# Substitutions in a minibinder against a Microbacterium HTH arsR-type domain-containing protein

The target, an HTH arsR-type domain-containing protein from Microbacterium: MIGANPIRASIVRLLAQSSEPKTTGDIERELGGVTYQTVFRHIRELEAEGIVTSNARENRGGQRVLYTVDRDALRRELDEYSRYLLGESHEGDDAI

The starting minibinder: SRDERLINKALRAVFDEEGPYEDAFQDIKKSGSVALAKRLYAILKDYGANKKILADLRKVIAEIKAAN

Predicted structure:
């Protein structure tokens, strides 16, 4: 989950606080103390999870990929996780 | 480390368009390290670099091998 890794949380926070989309390199420079490859790995995972979206792309050779956070997806994920931790799931995950 | 700097320069050039990737690949070639170039290739492939960029790096790998 987002909160389980401080680097992932920092990426999401940085993107959510920004009025402009950012490249992986922008995030690397602004966070500091993390490698480009680490940022890239986490942001691709966040993208696959739907928390982050990108302008990727339509047949460009070499791509300047820009990322933003999907605030609604983020809120849904956090609410879901909060309900799970507090035992407030209505679906009854313990049902047969 | 120097290897990490070379890798990251190439990644920024390829995915963020921070300078021409050919310059980053020239730095890889100057290193003389087949292992470093192959490591970069695996990362670029995993990260979804387009076929032209992968082909250009394969040429760099071949050039390093031919020089040694």
């Amino acid at each position: 989950m987002i909160g389980a890794n401080p680097i992932r949380a920092s990426i999401v926070r940085l993107l959510a606080q920004s009025s402009e989309p950012k490249t992986t390199g922008d995030i690397e420079r602004e966070l500091g103390g993390v490698t480009y490859q680490t940022v890239f790995r986490h942001i691709r995972e966040l993208e696959a999870e739907g928390i982050v979206t990108s302008n990727a792309r339509e047949n460009r050779g070499g791509q300047r990929v820009l990322y933003t956070v999907d605030r609604d997806a983020l809120r849904r994920e956090l609410d879901e996780y909060s309900r799970y931790l507090l035992g407030e799931s209505h679906e009854g995950d313990d049902a047969i | 480390s120097r290897d990490e700097r070379l890798i990251n320069k190439a990644l920024r050039a390829v995915f963020d368009e921070e300078g021409p990737y050919e310059d980053a690949f020239q730095d890889i070639k100057k290193s003389g390290s087949v292992a470093l170039a192959k490591r970069l290739y695996a990362i670029l492939k995993d990260y979804g670099a387009n076929k032209k960029i992968l082909a250009d790096l394969r040429k760099v790998i071949a050039e390093i091998k031919a020089a040694n």

Every structure and binding outcome here is computed, and none is measured.

## Trial 1: V14R/E17K

Binder V14, in helix 1, grazes target G62 and Q63, while E17, in the following loop, lies against target Q63 and R64. For this binder, V14R/E17K is predicted to help binding greatly, and the variant becomes the parent. R14 makes only glancing contacts, K17 extends its packing to target G62, and binder I7 now meets target Q37. Lysine's long chain may suit this target loop, but neither substitution can be credited alone.

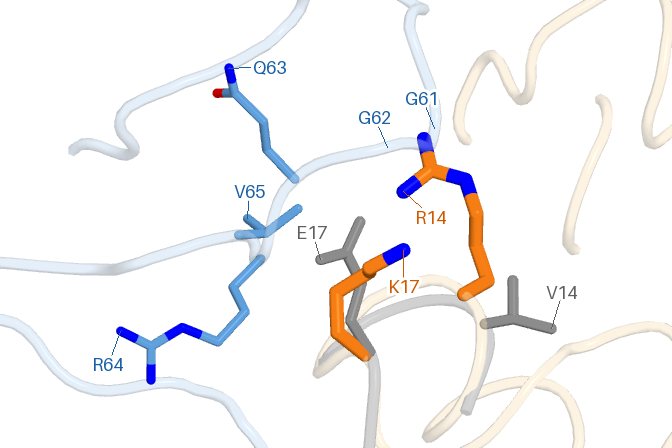
V14R and E17K beside target G61 to V65, with old side chains gray, new ones orange and target residues blue. Only one of the repeated predictions is pictured each time, with dashes for its possible hydrogen bonds; the description keeps to bonds found in a majority of the models.

## Trial 2: N8P/K17M

Binder N8, in helix 1, rests on target Y36 and hydrogen-bonds to Q37; K17 lines target G62 to R64. N8P/K17M is predicted to be strongly unfavorable for binding. No reliable complex emerges. Proline probably disturbs the helix while removing a hydrogen bond, though methionine may also contribute.

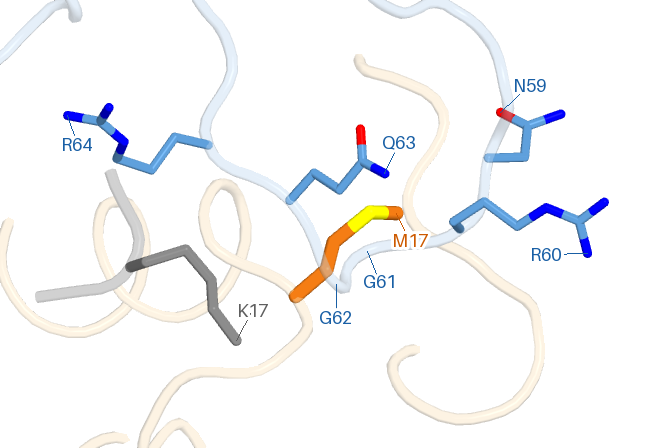
K17M, overlaid on the earlier pose, beside target N59 to R64.

## Trial 3: Y47R/N68Q

Binder Y47, in helix 3, covers target F40 and R44, whereas terminal N68 has no lasting contact. Predicted binding with Y47R/N68Q worsens sharply. The binder cannot be placed with confidence. Position 47 is the likelier cause, since it lies at the interface, but no contacts are available to explain the result.

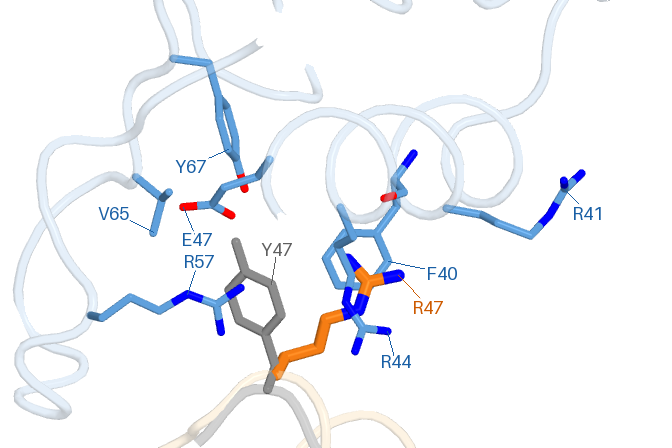
Y47R, overlaid on the earlier pose, near target F40, R44, E47 and Y67.

## Trial 4: R12H/F15H/D16A/N50R

In helix 1, binder R12 pairs with target E28, F15 contacts target F40 and V65, and D16 hydrogen-bonds to target Y36 and the G25 backbone. Binder loop residue N50 bonds to the backbone of target R60. Carrying R12H/F15H/D16A/N50R, the binder is expected to bind far worse than the parent. Its placement is uncertain, plausibly because several anchors change at once.

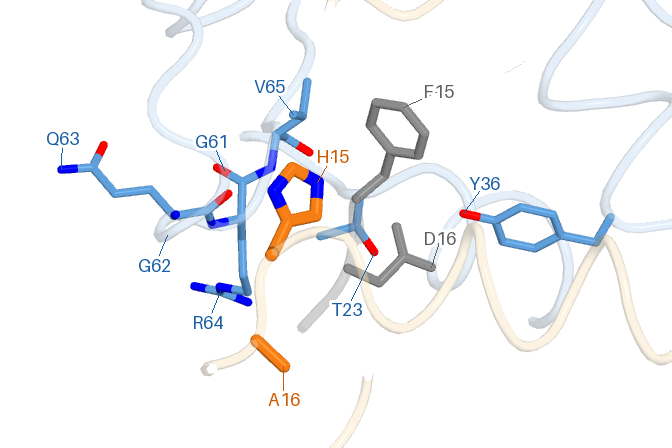
F15H and D16A, overlaid on the earlier pose, near target T23, Y36 and G61 to V65.

## Trial 5: D46E/Y47R

In helix 3, binder D46 forms a salt bridge with target R44, and Y47 lies against target F40 and R44. The D46E/Y47R variant is predicted to lose much of its affinity for the target. No dependable binding mode appears. Together with trial 3, this suggests that the present parent accommodates R47 poorly.

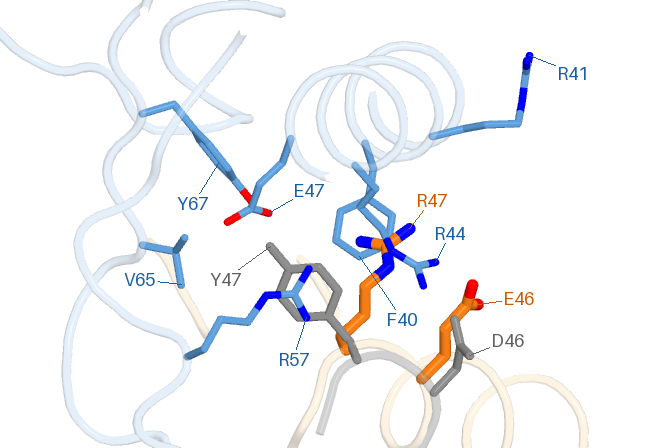
D46E and Y47R, overlaid on the earlier pose, near target F40, R44 and E47.

## Trial 6: R2D/R12P/D46E/N50D

Binder R2 makes no stable contact, R12 and D46 form salt bridges with target E28 and R44 respectively, and N50 touches target R60. Once R2D/R12P/D46E/N50D is in the sequence, computed affinity is much lower. The complex is poorly defined. Proline at 12 is a likely contributor, since it removes a charge pair and interrupts helical hydrogen bonding.

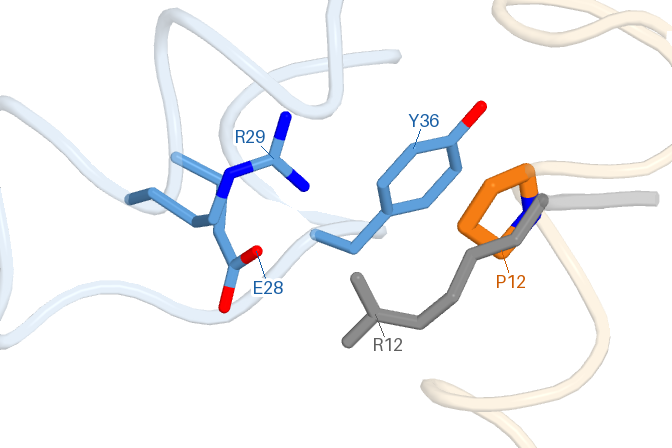
R12P beside target E28, R29 and Y36.

## Trial 7: R14V/D46E/Y47R/A49G

Binder R14 skims target G61, Q63 and V65; D46 and Y47 engage target R44, with Y47 also on F40; and A49, in the loop after helix 3, has no consistent partner. For this binder, R14V/D46E/Y47R/A49G is predicted to help binding, giving a new parent.

R47 keeps both packing partners and adds a salt bridge to target E47 and a hydrogen bond to target Y67, despite the nearby positive charges of target R44 and R60. E46 only brushes target R44. V14 meets target G61 and bonds backbone to backbone with G62, while F15 gains target R60 and G61. Since D46E/Y47R alone fares badly in trial 5, the difference lies in R14V, A49G or both. Smaller residues may let the target loop settle closer.

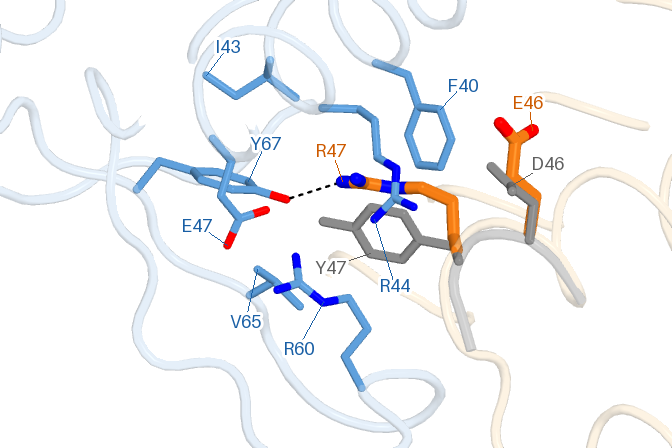
D46E and Y47R among target F40, R44, E47, R60 and Y67.

## Trial 8: R12Q/R39P

Binder R12 pairs with target E28 and leans on Y36, close to R29; binder R39, in helix 3, hydrogen-bonds to target Q37. R12Q/R39P is modelled as highly unfavorable for binding. Q12 retains only the tyrosine contact, P39 leaves the interface, and binder E4 loses its bond to target Q37. The missing salt bridge and a distorted helix are both plausible causes.

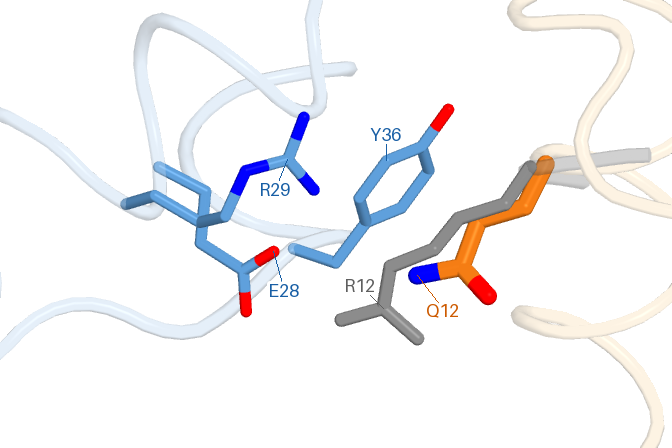
R12Q beside target E28, R29 and Y36.

## Trial 9: A35R/G49A

Binder A35, in helix 3, has no regular contact, and G49 lightly touches target G61. Predicted binding with A35R/G49A improves, and this variant becomes the parent. R35 stays off the interface and A49 only grazes target R60. Elsewhere, binder K17, R47 and G48 gain hydrogen bonds involving target G61, R60 and N59 respectively, while V14 loosens its hold on the target loop. The benefit seems indirect, perhaps a better seating of that loop, and cannot be assigned to either substitution.

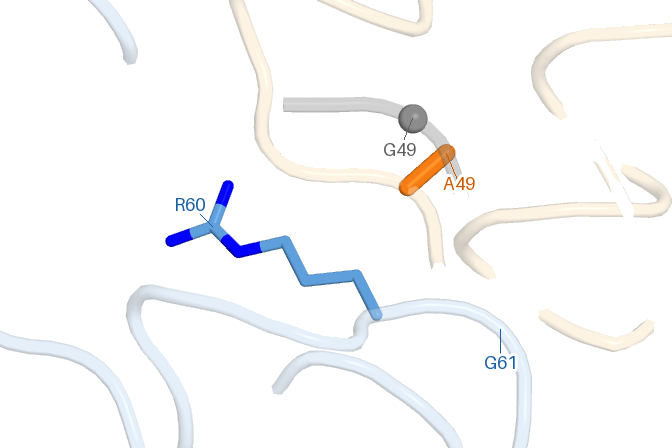
G49A beside target R60 and G61.

## Trial 10: L11A/E46K

Binder L11, in helix 1, nestles against target Y36 and F40, and E46 now forms a salt bridge with target R44. Carrying L11A/E46K, the binder is predicted to bind much worse than the parent. A11 reaches only Y36, K46 disengages, and binder R47 loses its pairing with target E47. Alanine likely leaves the aromatic patch underfilled, while lysine presents a positive charge to an arginine.

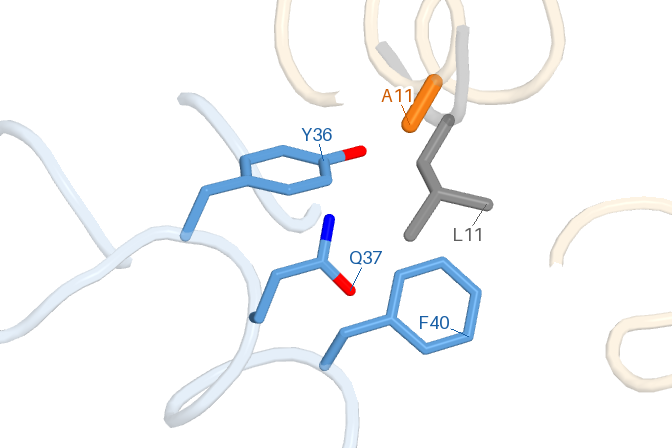
L11A beside target Y36, Q37 and F40.

## Trial 11: K17G/R47M

Binder K17 lies along target G61 to R64, and R47 contacts target F40, R44, E47, R60 and Y67. The K17G/R47M variant is expected to lose affinity for the target. G17 makes only faint contact, and M47 settles on target Y36 and F40 with no polar bonds. Hydrophobic packing apparently does not make up for what the two basic residues provide.

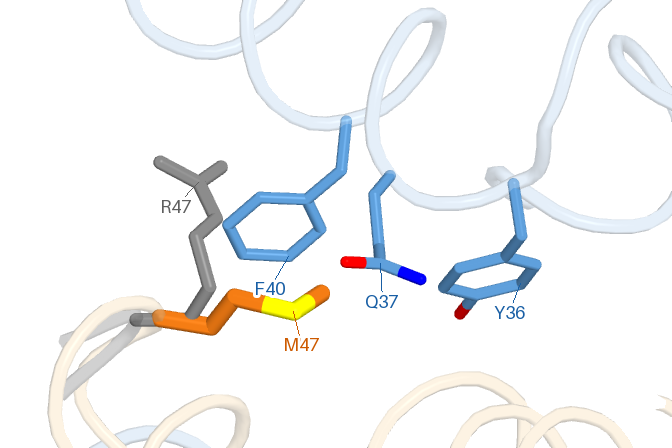
R47M near target Y36, Q37 and F40, with the old binder overlaid on the new pose.

## Trial 12: L11H/R12G

Binder L11 and R12 both touch target Y36, with L11 also on F40 and R12 paired with E28. Once L11H/R12G is in the sequence, predicted affinity is far lower. No trustworthy arrangement results. A polar ring may suit the aromatic patch poorly, and glycine both removes the salt bridge and tends to weaken helices.

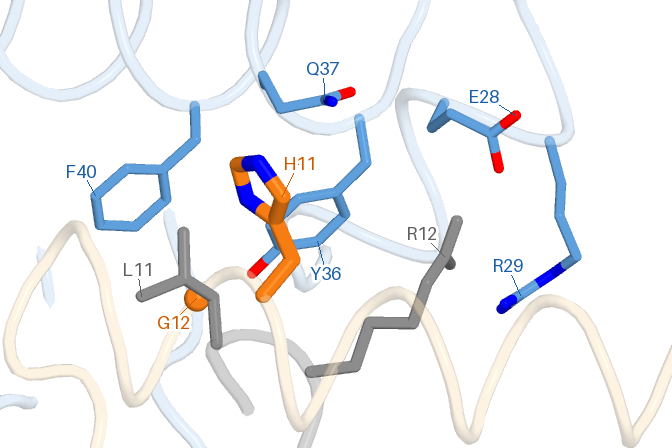
L11H and R12G near target E28, Y36 and F40.

## Trial 13: A49L/I53Q

Binder A49 just reaches target R60, and I53, in helix 4, rests against target G61. For this binder, A49L/I53Q is predicted to hinder binding severely. L49 brushes target A56, Q53 makes no persistent contact, and binder F15 and R47 lose their interactions with target R60. Added bulk at 49 or lost hydrophobicity at 53 may unseat the target loop.

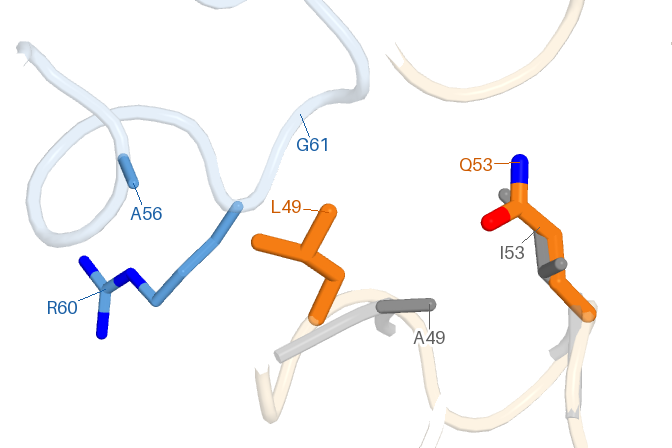
A49L and I53Q near target A56, R60 and G61.

## Trial 14: E4Q/R47D

Binder E4, early in helix 1, hydrogen-bonds to target Q37, and R47 bonds to target E47, R60 and Y67. E4Q/R47D is computed to be very unfavorable for binding. Q4 loses its hydrogen bond. D47 forms a salt bridge with target R44 but gives up all three of those partners, so matching the nearest charge seems a poor exchange for arginine's reach.

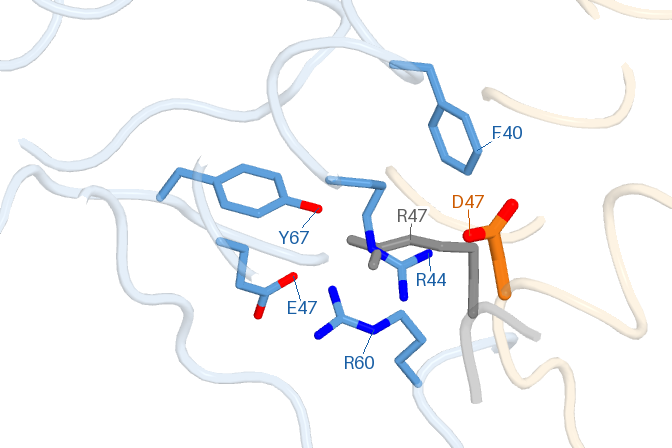
R47D among target F40, R44, E47, R60 and Y67.

## Trial 15: I7D/A49Q

Binder I7, in helix 1, and A49 touch target Q37 and R60 only lightly. Modelled binding with I7D/A49Q worsens greatly. Both replacements remain marginal, Q49 now beside target G62, but binder E4 loses target Q37 and F15 loses target R60. As in trial 13, a larger residue at 49 may displace the loop, although D7 could also be responsible.

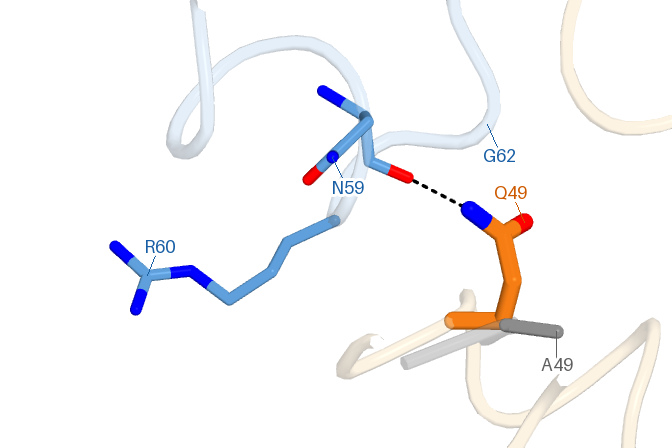
A49Q near target N59, R60 and G62.

## Trial 16: E4D/N8D/E18D/R47Q

Binder E4 and N8 hydrogen-bond to target Q37, loop residue E18 pairs with target R29, and R47 with target E47. Carrying E4D/N8D/E18D/R47Q, the binder is expected to bind far worse than the parent. D8 keeps its bond, but D4 and D18 lose theirs, probably because aspartate is shorter than glutamate. Q47 hydrogen-bonds to target R44 and no longer engages target E47 or Y67.

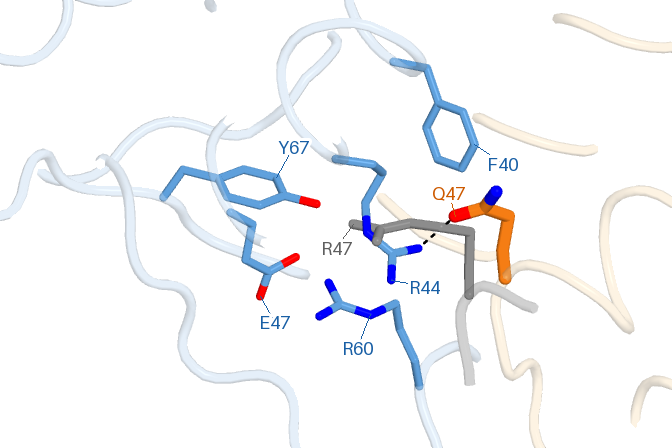
R47Q among target F40, R44, E47, R60 and Y67.

## Trial 17: V14I/F15D

Binder V14 grazes target G61, while F15 sits among target F40, R60 and V65, bonding to the V65 backbone. The V14I/F15D variant is predicted to lose a great deal of affinity for the target. I14 contacts target R60, and D15 forms a salt bridge with it and keeps V65, but loses F40. The new charge pair probably cannot replace aromatic packing.

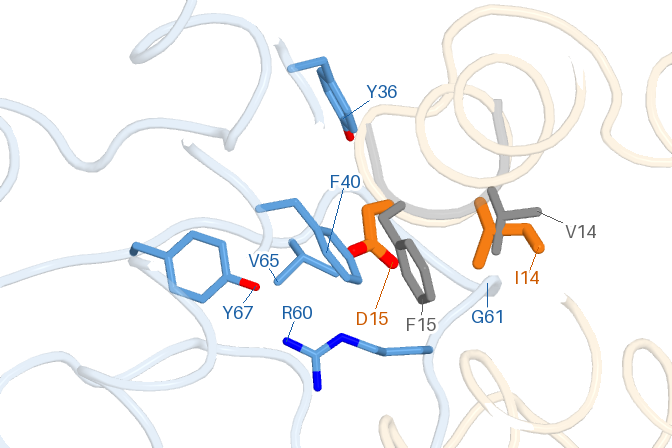
V14I and F15D near target F40, R60, G61 and V65.

## What the predictions favor

The best design is that of trial 9, which carries E17K/A35R/D46E/Y47R relative to the start. Its interface is confidently modelled, and it is predicted to bind far better than the starting binder.

Final sequence: SRDERLINKALRAVFDKEGPYEDAFQDIKKSGSVRLAKRLYAILKERGANKKILADLRKVIAEIKAAN

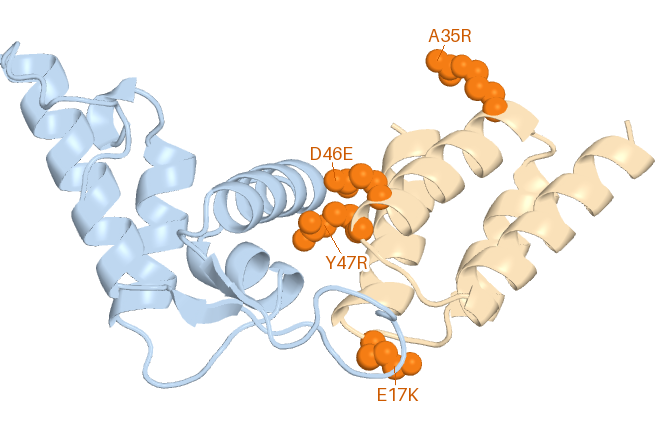
The final complex, with the target pale blue, the binder pale orange and side chains that differ from the start as orange spheres.

Because substitutions arrive in groups, each preference is an inference. The predictions favor substantial hydrophobic side chains on target Y36 and F40, supplied by binder L11 and F15 with support from I43. Around them, they favor polar residues long enough to reach their partners: binder E4 and N8 for target Q37, R12 for target E28, D16 for target G25 and Y36, E18 for target R29, and an acid at 46 for target R44. Arginine at binder position 47 links target F40, E47 and Y67, but appears favorable only when its surroundings accommodate it.

Target loop N59 to V65 is held largely through its backbone, by binder F15, K17, G48 and N50, with I53 alongside. Here the predictions favor small residues at binder positions 14 and 49. They disfavor prolines in the binder's helices, bulk at 49, shortened glutamates, a positive charge at 46, and small or polar replacements on the aromatic patch, even when these add a salt bridge.